Client: What are we starting from, and how does it sit?

Consultant: The target is a SET domain-containing protein, possibly a single domain of it: MSFVDCSKVDVLKTEKKGMGAFANQAIQKDTLIEKGVMRRILCEGNKNPYLFTWSENRDVWAFASGCATFYNTSIQPNCKVVRDFENDIFEIYALSDIQKGEELTHKYKSLEWRECFKELHNEIQ

The starting design is a 66-residue minibinder: QPWTKEEIELFAKSLRTLLRVAKKNGLKELEKEVEKLLEEMEGGDSDDKFLENFAEIFQKVQIKLR

Computed backbone of the complex, before any changes:
Amino acid sequence: MSFVDCSKVDVLKTEKKGMGAFANQAIQKDTLIEKGVMRRILCEGNKNPYLFTWSENRDVWAFASGCATFYNTSIQPNCKVVRDFENDIFEIYALSDIQKGEELTHKYKSLEWRECFKELHNEIQ
Amino acid sequence: QPWTKEEIELFAKSLRTLLRVAKKNGLKELEKEVEKLLEEMEGGDSDDKFLENFAEIFQKVQIKLR
């Protein structure tokens, strides 16, 4: 199985959101930007916003390889994260054409209900 | 739960990226913590506690940069 590293992504400091992921080249809609692995983690994910939910019932947490953790959330994202819970693989696809230098974002699945996301959720509404 | 060589390389990319950001922004103590994690991973000492530490250090860098 071939992985796709995050070679199209630069991680930079943002003005207000800490680190963020940015396109280092133009990316066409539907491009596979990154394909990597998740490692399941036993710690309580509600206290760390950078863990991904890793089951349909939101009772398993995982930490992502590569650059996926560096993406900020948006209610109008330009990327989509596809999760393969059976093989512990994630894929990130472009939802639209993305210009070089544009920030890459996705919508966090747990944005509304995680304690650590309450402040962030209110800021992006 | 041994890590494959591919998994090590993919997570090393995450740590080196975090290290680069910490260095560029003058976060000296967090820089040292990230280097320690990278040594642990490359030395074959990666386990579930390692990932917990990684996630915590990542969060600390984010907080410092906000």

The structures and outcomes here all come from computation, and no affinity is measured. The binder lies on the target through its first and third helices. On helix 1, E7 forms a salt bridge with target R39, F11 rests beside it, and L10 and S14 hydrogen-bond to the backbone of target G66. Helix 3 runs from the target's I41 and F63, past Y50 and F70, to M19.

Client: What happens with A55Y?

Consultant: Binder A55, on helix 3, touches target F63 and hydrogen-bonds to N48 through its backbone. The mutant is predicted to bind worse. Tyrosine reaches target N48, Y50 and F63, but that bond disappears and helix 1 loses contacts with V37 and G66. The large ring probably shifts the binder's seating.

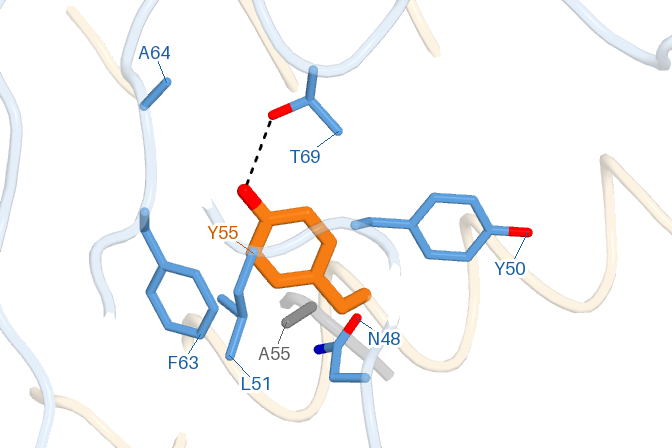
A55Y near target N48, Y50 and F63, with the old side chain gray, the new one orange and target residues blue. Only one of the repeated predictions is pictured each time, with dashes for its possible hydrogen bonds; the text follows the consensus of the predictions, so the two can differ.

Client: And F54I, next door?

Consultant: Binder F54 lies against target F63. Isoleucine is expected to hurt badly, and no reliable bound structure emerges. A shorter, branched side chain presumably cannot replace the contact between two aromatic rings.

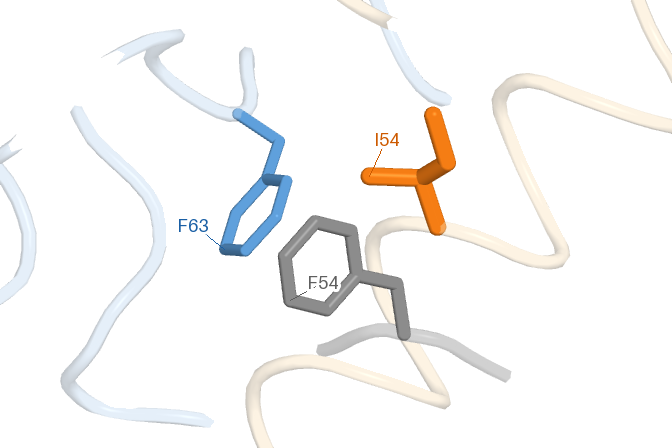
F54I beside target F63, overlaid on the earlier pose.

Client: Suppose W3Q is combined with A55Y.

Consultant: W3, in the binder's opening loop, leans on target R39, while A55 meets N48 and F63. This mutant is predicted to bind far worse, with no dependable placement. Since A55Y alone costs less, losing the ring against the arginine probably adds to the harm.

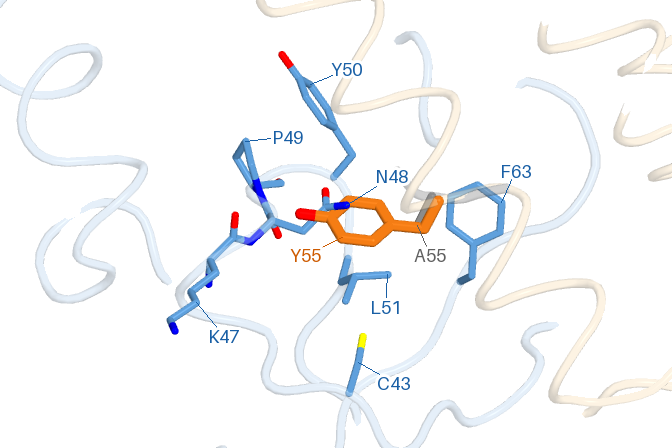
A55Y near target N48, Y50 and F63, overlaid on the earlier pose.

Client: What about L65Q?

Consultant: Binder L65, at the end of helix 3, covers target K13, G18 and M19. Glutamine is predicted to be severely damaging, leaving the binding mode uncertain. A polar amide is likely a poor partner for the methionine and the lysine's hydrocarbon stem.

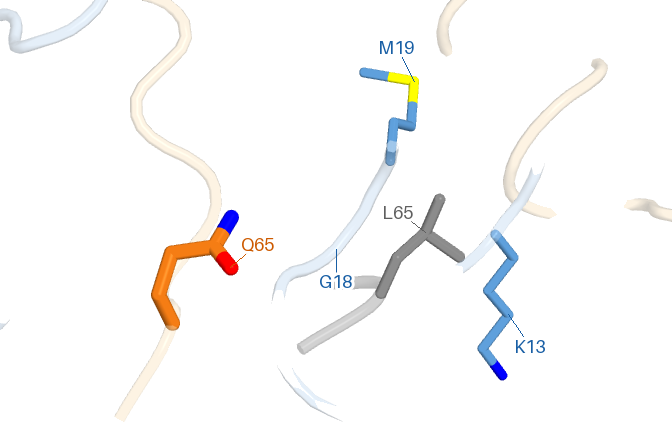
L65Q by target K13, G18 and M19, overlaid on the earlier pose.

Client: How does F11V fare?

Consultant: Binder F11 spreads across target V37, R39, F63, A64 and S65. The substitution is expected to hurt. Valine only grazes S65, so it apparently leaves this broad site unfilled, despite being hydrophobic.

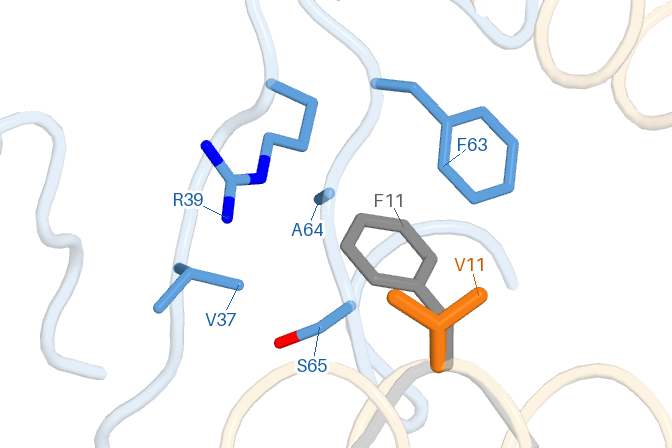
F11V among target V37, R39, F63, A64 and S65.

Client: What does Q62M do?

Consultant: Binder Q62, on helix 3, touches target G18, M19 and Y50 and hydrogen-bonds to the M19 backbone. The mutant is predicted to bind better and becomes the best design so far. Methionine gives up that bond but keeps M19 and Y50 and reaches F70, while binder L51 and F58 gain contact with target F63. A flexible nonpolar chain seems to suit this hydrophobic cluster more than an amide does.

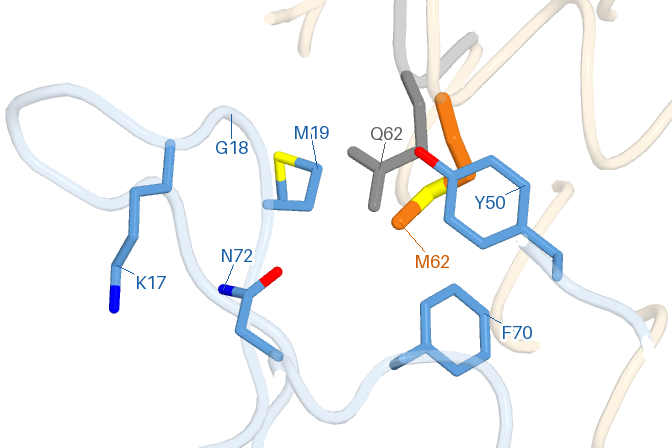
Q62M among target G18, M19, Y50 and F70.

Client: With Q62M kept, what about R66N?

Consultant: R66, the binder's terminal residue, only brushes target K17, G18, Y50 and N72. Asparagine is predicted to be damaging. It still skims the first three and loses N72, but such faint contacts do little to explain the result.

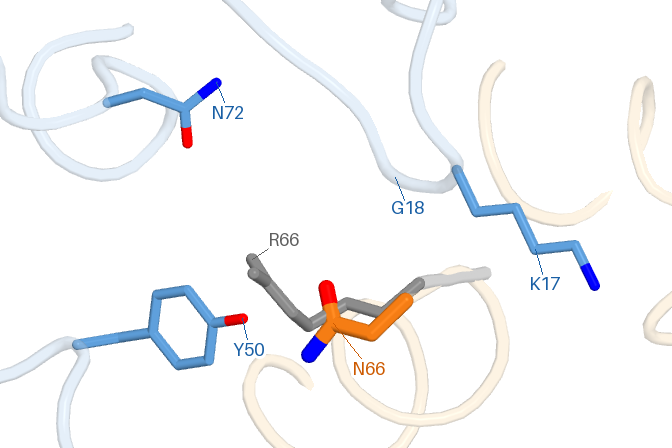
R66N near target K17, G18, Y50 and N72.

Client: And E56W together with R66K?

Consultant: Binder E56 scarcely reaches target N48, and R66 has the light contacts just described. Together the substitutions are expected to hurt a great deal. Tryptophan makes no more of N48, lysine skims K17 and Y50, and binder S14 loses its packing on target G66. The contacts neither explain so large a drop nor single out a culprit.

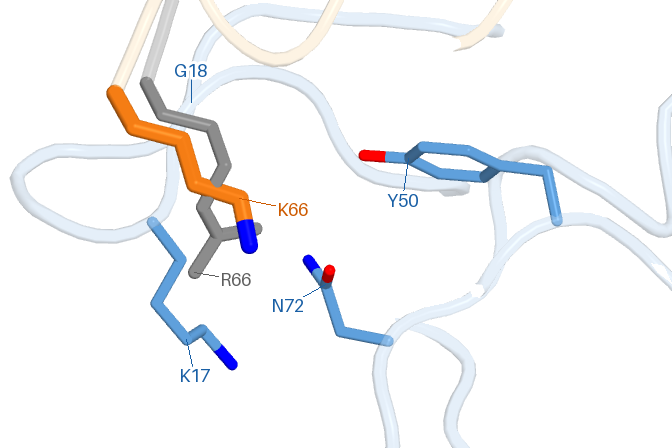
R66K near target K17, G18, Y50 and N72.

Client: How about Q59V?

Consultant: In the best design so far, binder Q59 lies along the target loop of N48, P49 and Y50 and hydrogen-bonds to the K47 backbone. With valine, the binder is predicted to bind worse. N48 and Y50 stay in contact, but P49 and the bond are lost, suggesting that a polar group is useful here.

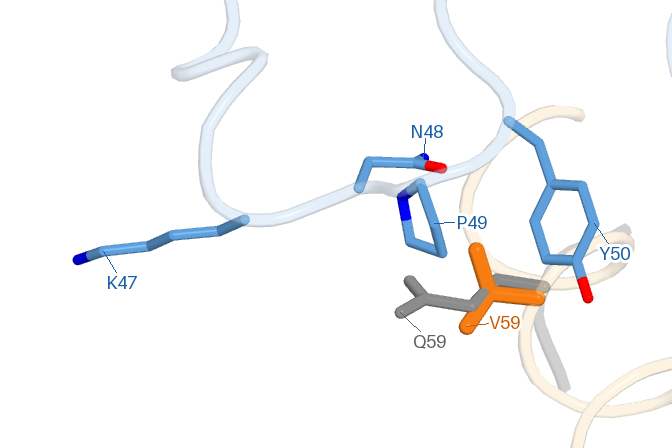
Q59V against target K47, N48, P49 and Y50.

Client: What if A55F comes with F58I?

Consultant: Binder A55 sits by target N48 and F63, and F58 nestles among Y50, F63, T69 and F70. The pair is predicted to be highly damaging, and no convincing complex forms in the model. Crowding at 55 would echo A55Y, and isoleucine may underfill the aromatic site at 58, but their effects cannot be separated.

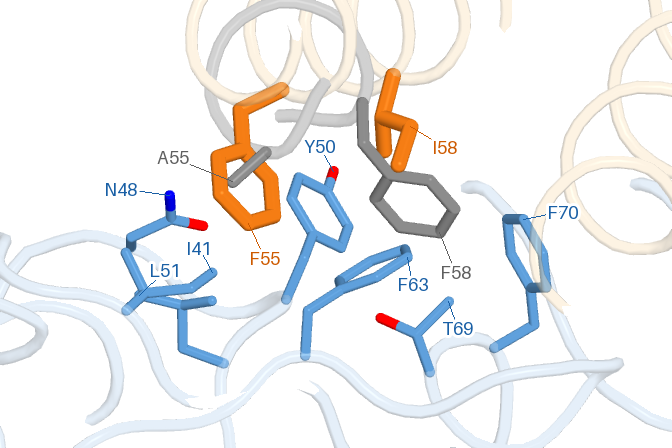
A55F and F58I near target N48, Y50, F63, T69 and F70.

Client: Back on helix 1, what does E7K do?

Consultant: Binder E7 touches target V37 and pairs its negative charge with R39. The mutant is predicted to bind much worse, without a trustworthy pose. Lysine probably turns that attraction into repulsion.

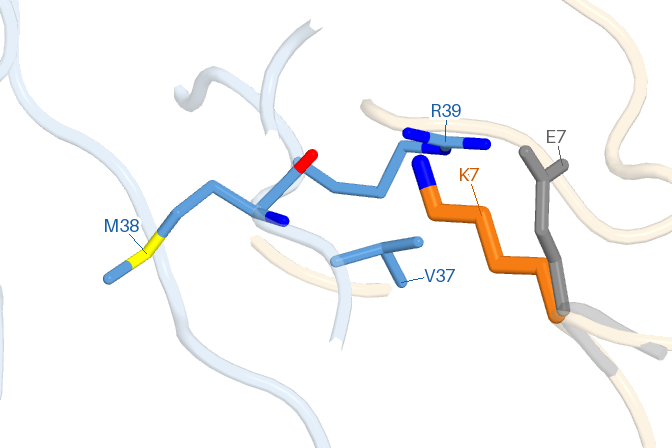
E7K near target V37, M38 and R39, overlaid on the earlier pose.

Client: And E7V with L51M?

Consultant: E7 supplies that salt bridge, and binder L51, on helix 3, contacts target R39, I41 and F63. This combination is expected to hurt substantially. Methionine keeps all of leucine's partners, whereas valine hardly reaches V37 or R39, and binder L10 loses its backbone bond to target G66. The missing salt bridge is the likelier cause, though neither substitution is isolated.

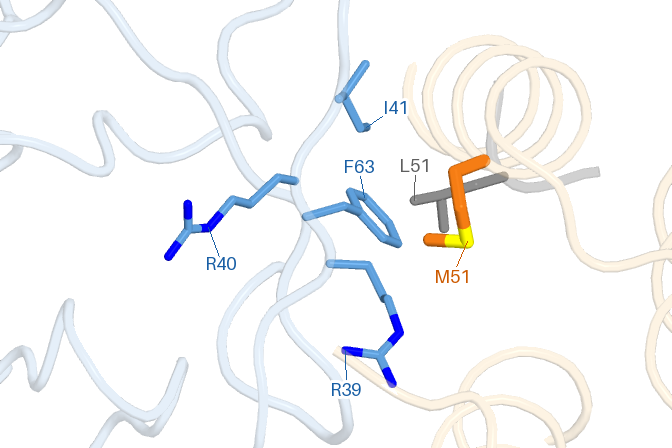
L51M beside target R39, R40, I41 and F63.

Client: What about E7R?

Consultant: This again replaces the glutamate facing target V37 and R39. Arginine is predicted to be very damaging, and the binder's position becomes uncertain. Taken with lysine and valine, it suggests that R39 calls for an acidic partner.

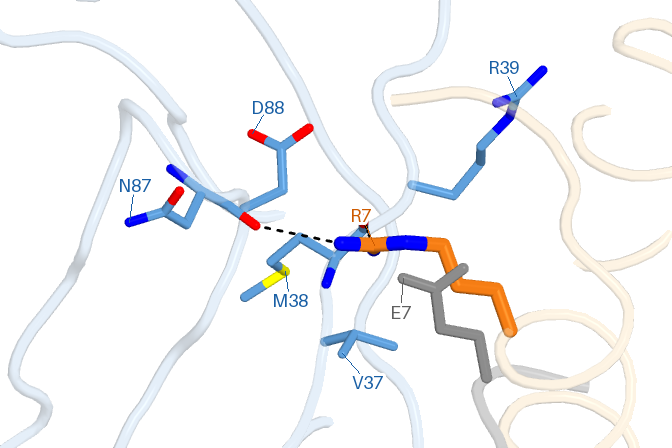
E7R near target V37, M38, R39, N87 and D88.

Client: How do W3F and F11Y do together?

Consultant: Binder W3 leans on target R39, and F11 covers V37, R39 and F63 through S65. The pair is expected to help, so it joins Q62M in the best design so far. Phenylalanine keeps a ring on R39, while tyrosine retains all the contacts at 11 and adds hydrogen bonds to the backbone of R39 and F63. The backbone of binder Q1 and P2 now bonds to R39 too, and binder E52 bonds to the target's L42 backbone. The added hydroxyl is a plausible contributor, but the credit belongs to the pair.

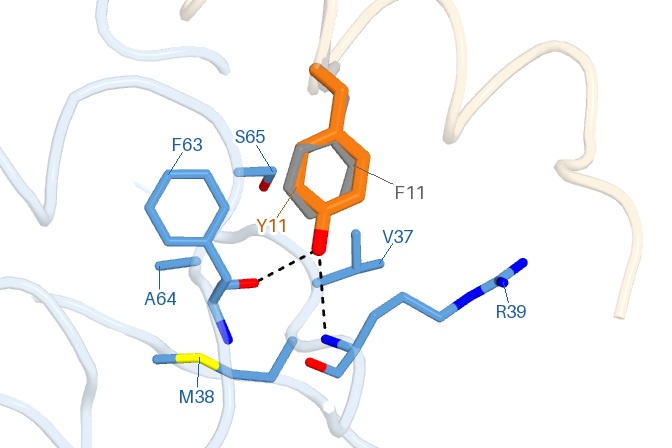
F11Y among target V37, M38, R39, F63, A64 and S65.

Client: On that design, what about L51F with Q59T?

Consultant: Binder L51 now touches target R39 and I41, and Q59 follows the stretch from K47 to Y50. The substitutions are predicted to be tolerated, with about the same result, and are not carried forward. Phenylalanine keeps only R39, and the binder's first two residues lose their bonds to it. Threonine hydrogen-bonds to target N48, as valine could not, and binder K13 gains a salt bridge with target D5. Gains and losses may simply cancel.

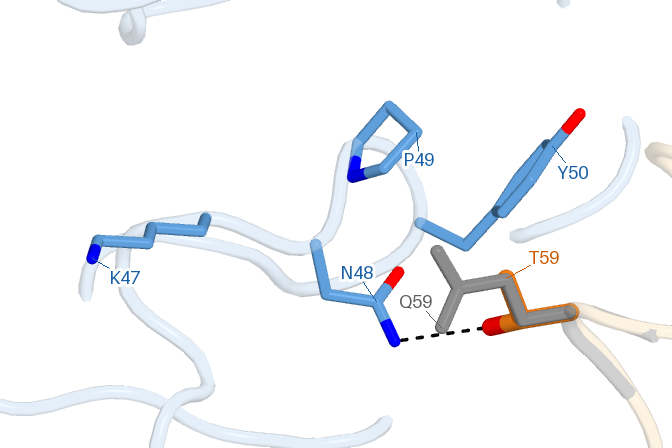
Q59T against target K47, N48, P49 and Y50.

Client: And L51F with A55V?

Consultant: Binder L51 rests on target R39 and I41, and A55 meets N48 and F63. This mutant is predicted to bind worse. Phenylalanine again keeps only R39. Valine touches the target's I41, L51 and F63 but lacks the N48 bond, and the binder's opening loop loses its hold on R39. Because L51F is tolerated alongside Q59T, the extra bulk at 55 is the likelier problem.

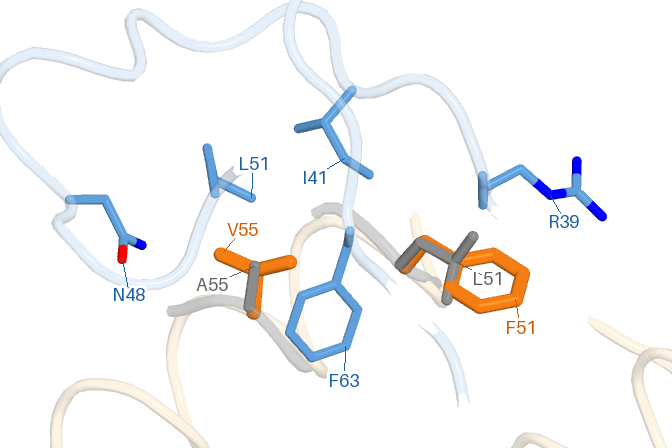
A55V and L51F near target R39, I41, N48, L51 and F63.

Client: Which design comes out best overall?

Consultant: The one carrying W3F, F11Y and Q62M, which is predicted to bind far better than the start, with a confidently modelled interface: QPFTKEEIELYAKSLRTLLRVAKKNGLKELEKEVEKLLEEMEGGDSDDKFLENFAEIFQKVMIKLR

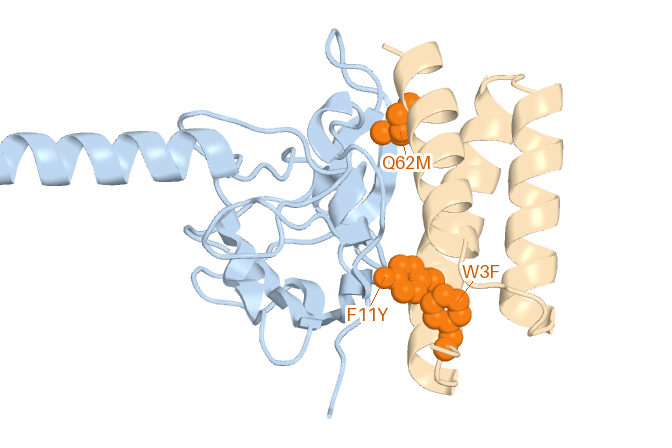
The final complex, with the target pale blue, the binder pale orange and side chains that differ from the start as orange spheres.

Client: So what does this target want from a binder?

Consultant: Around target R39, the predictions favor an acid at binder position 7 and aromatic rings at 3 and 11, the best pairing seen being phenylalanine and tyrosine. On helix 3, they favor phenylalanine at 54 against target F63, probably another at 58, and alanine at 55. Position 59 seems to want a hydrogen-bonding side chain for the target's N48 loop. Near target M19, they favor nonpolar side chains, methionine at 62 and leucine at 65, and they support keeping arginine at 66 for unclear reasons.

They argue against a positive charge at 7, shrinking the rings at 11 or 54, adding bulk at 55 and putting a polar amide at 65.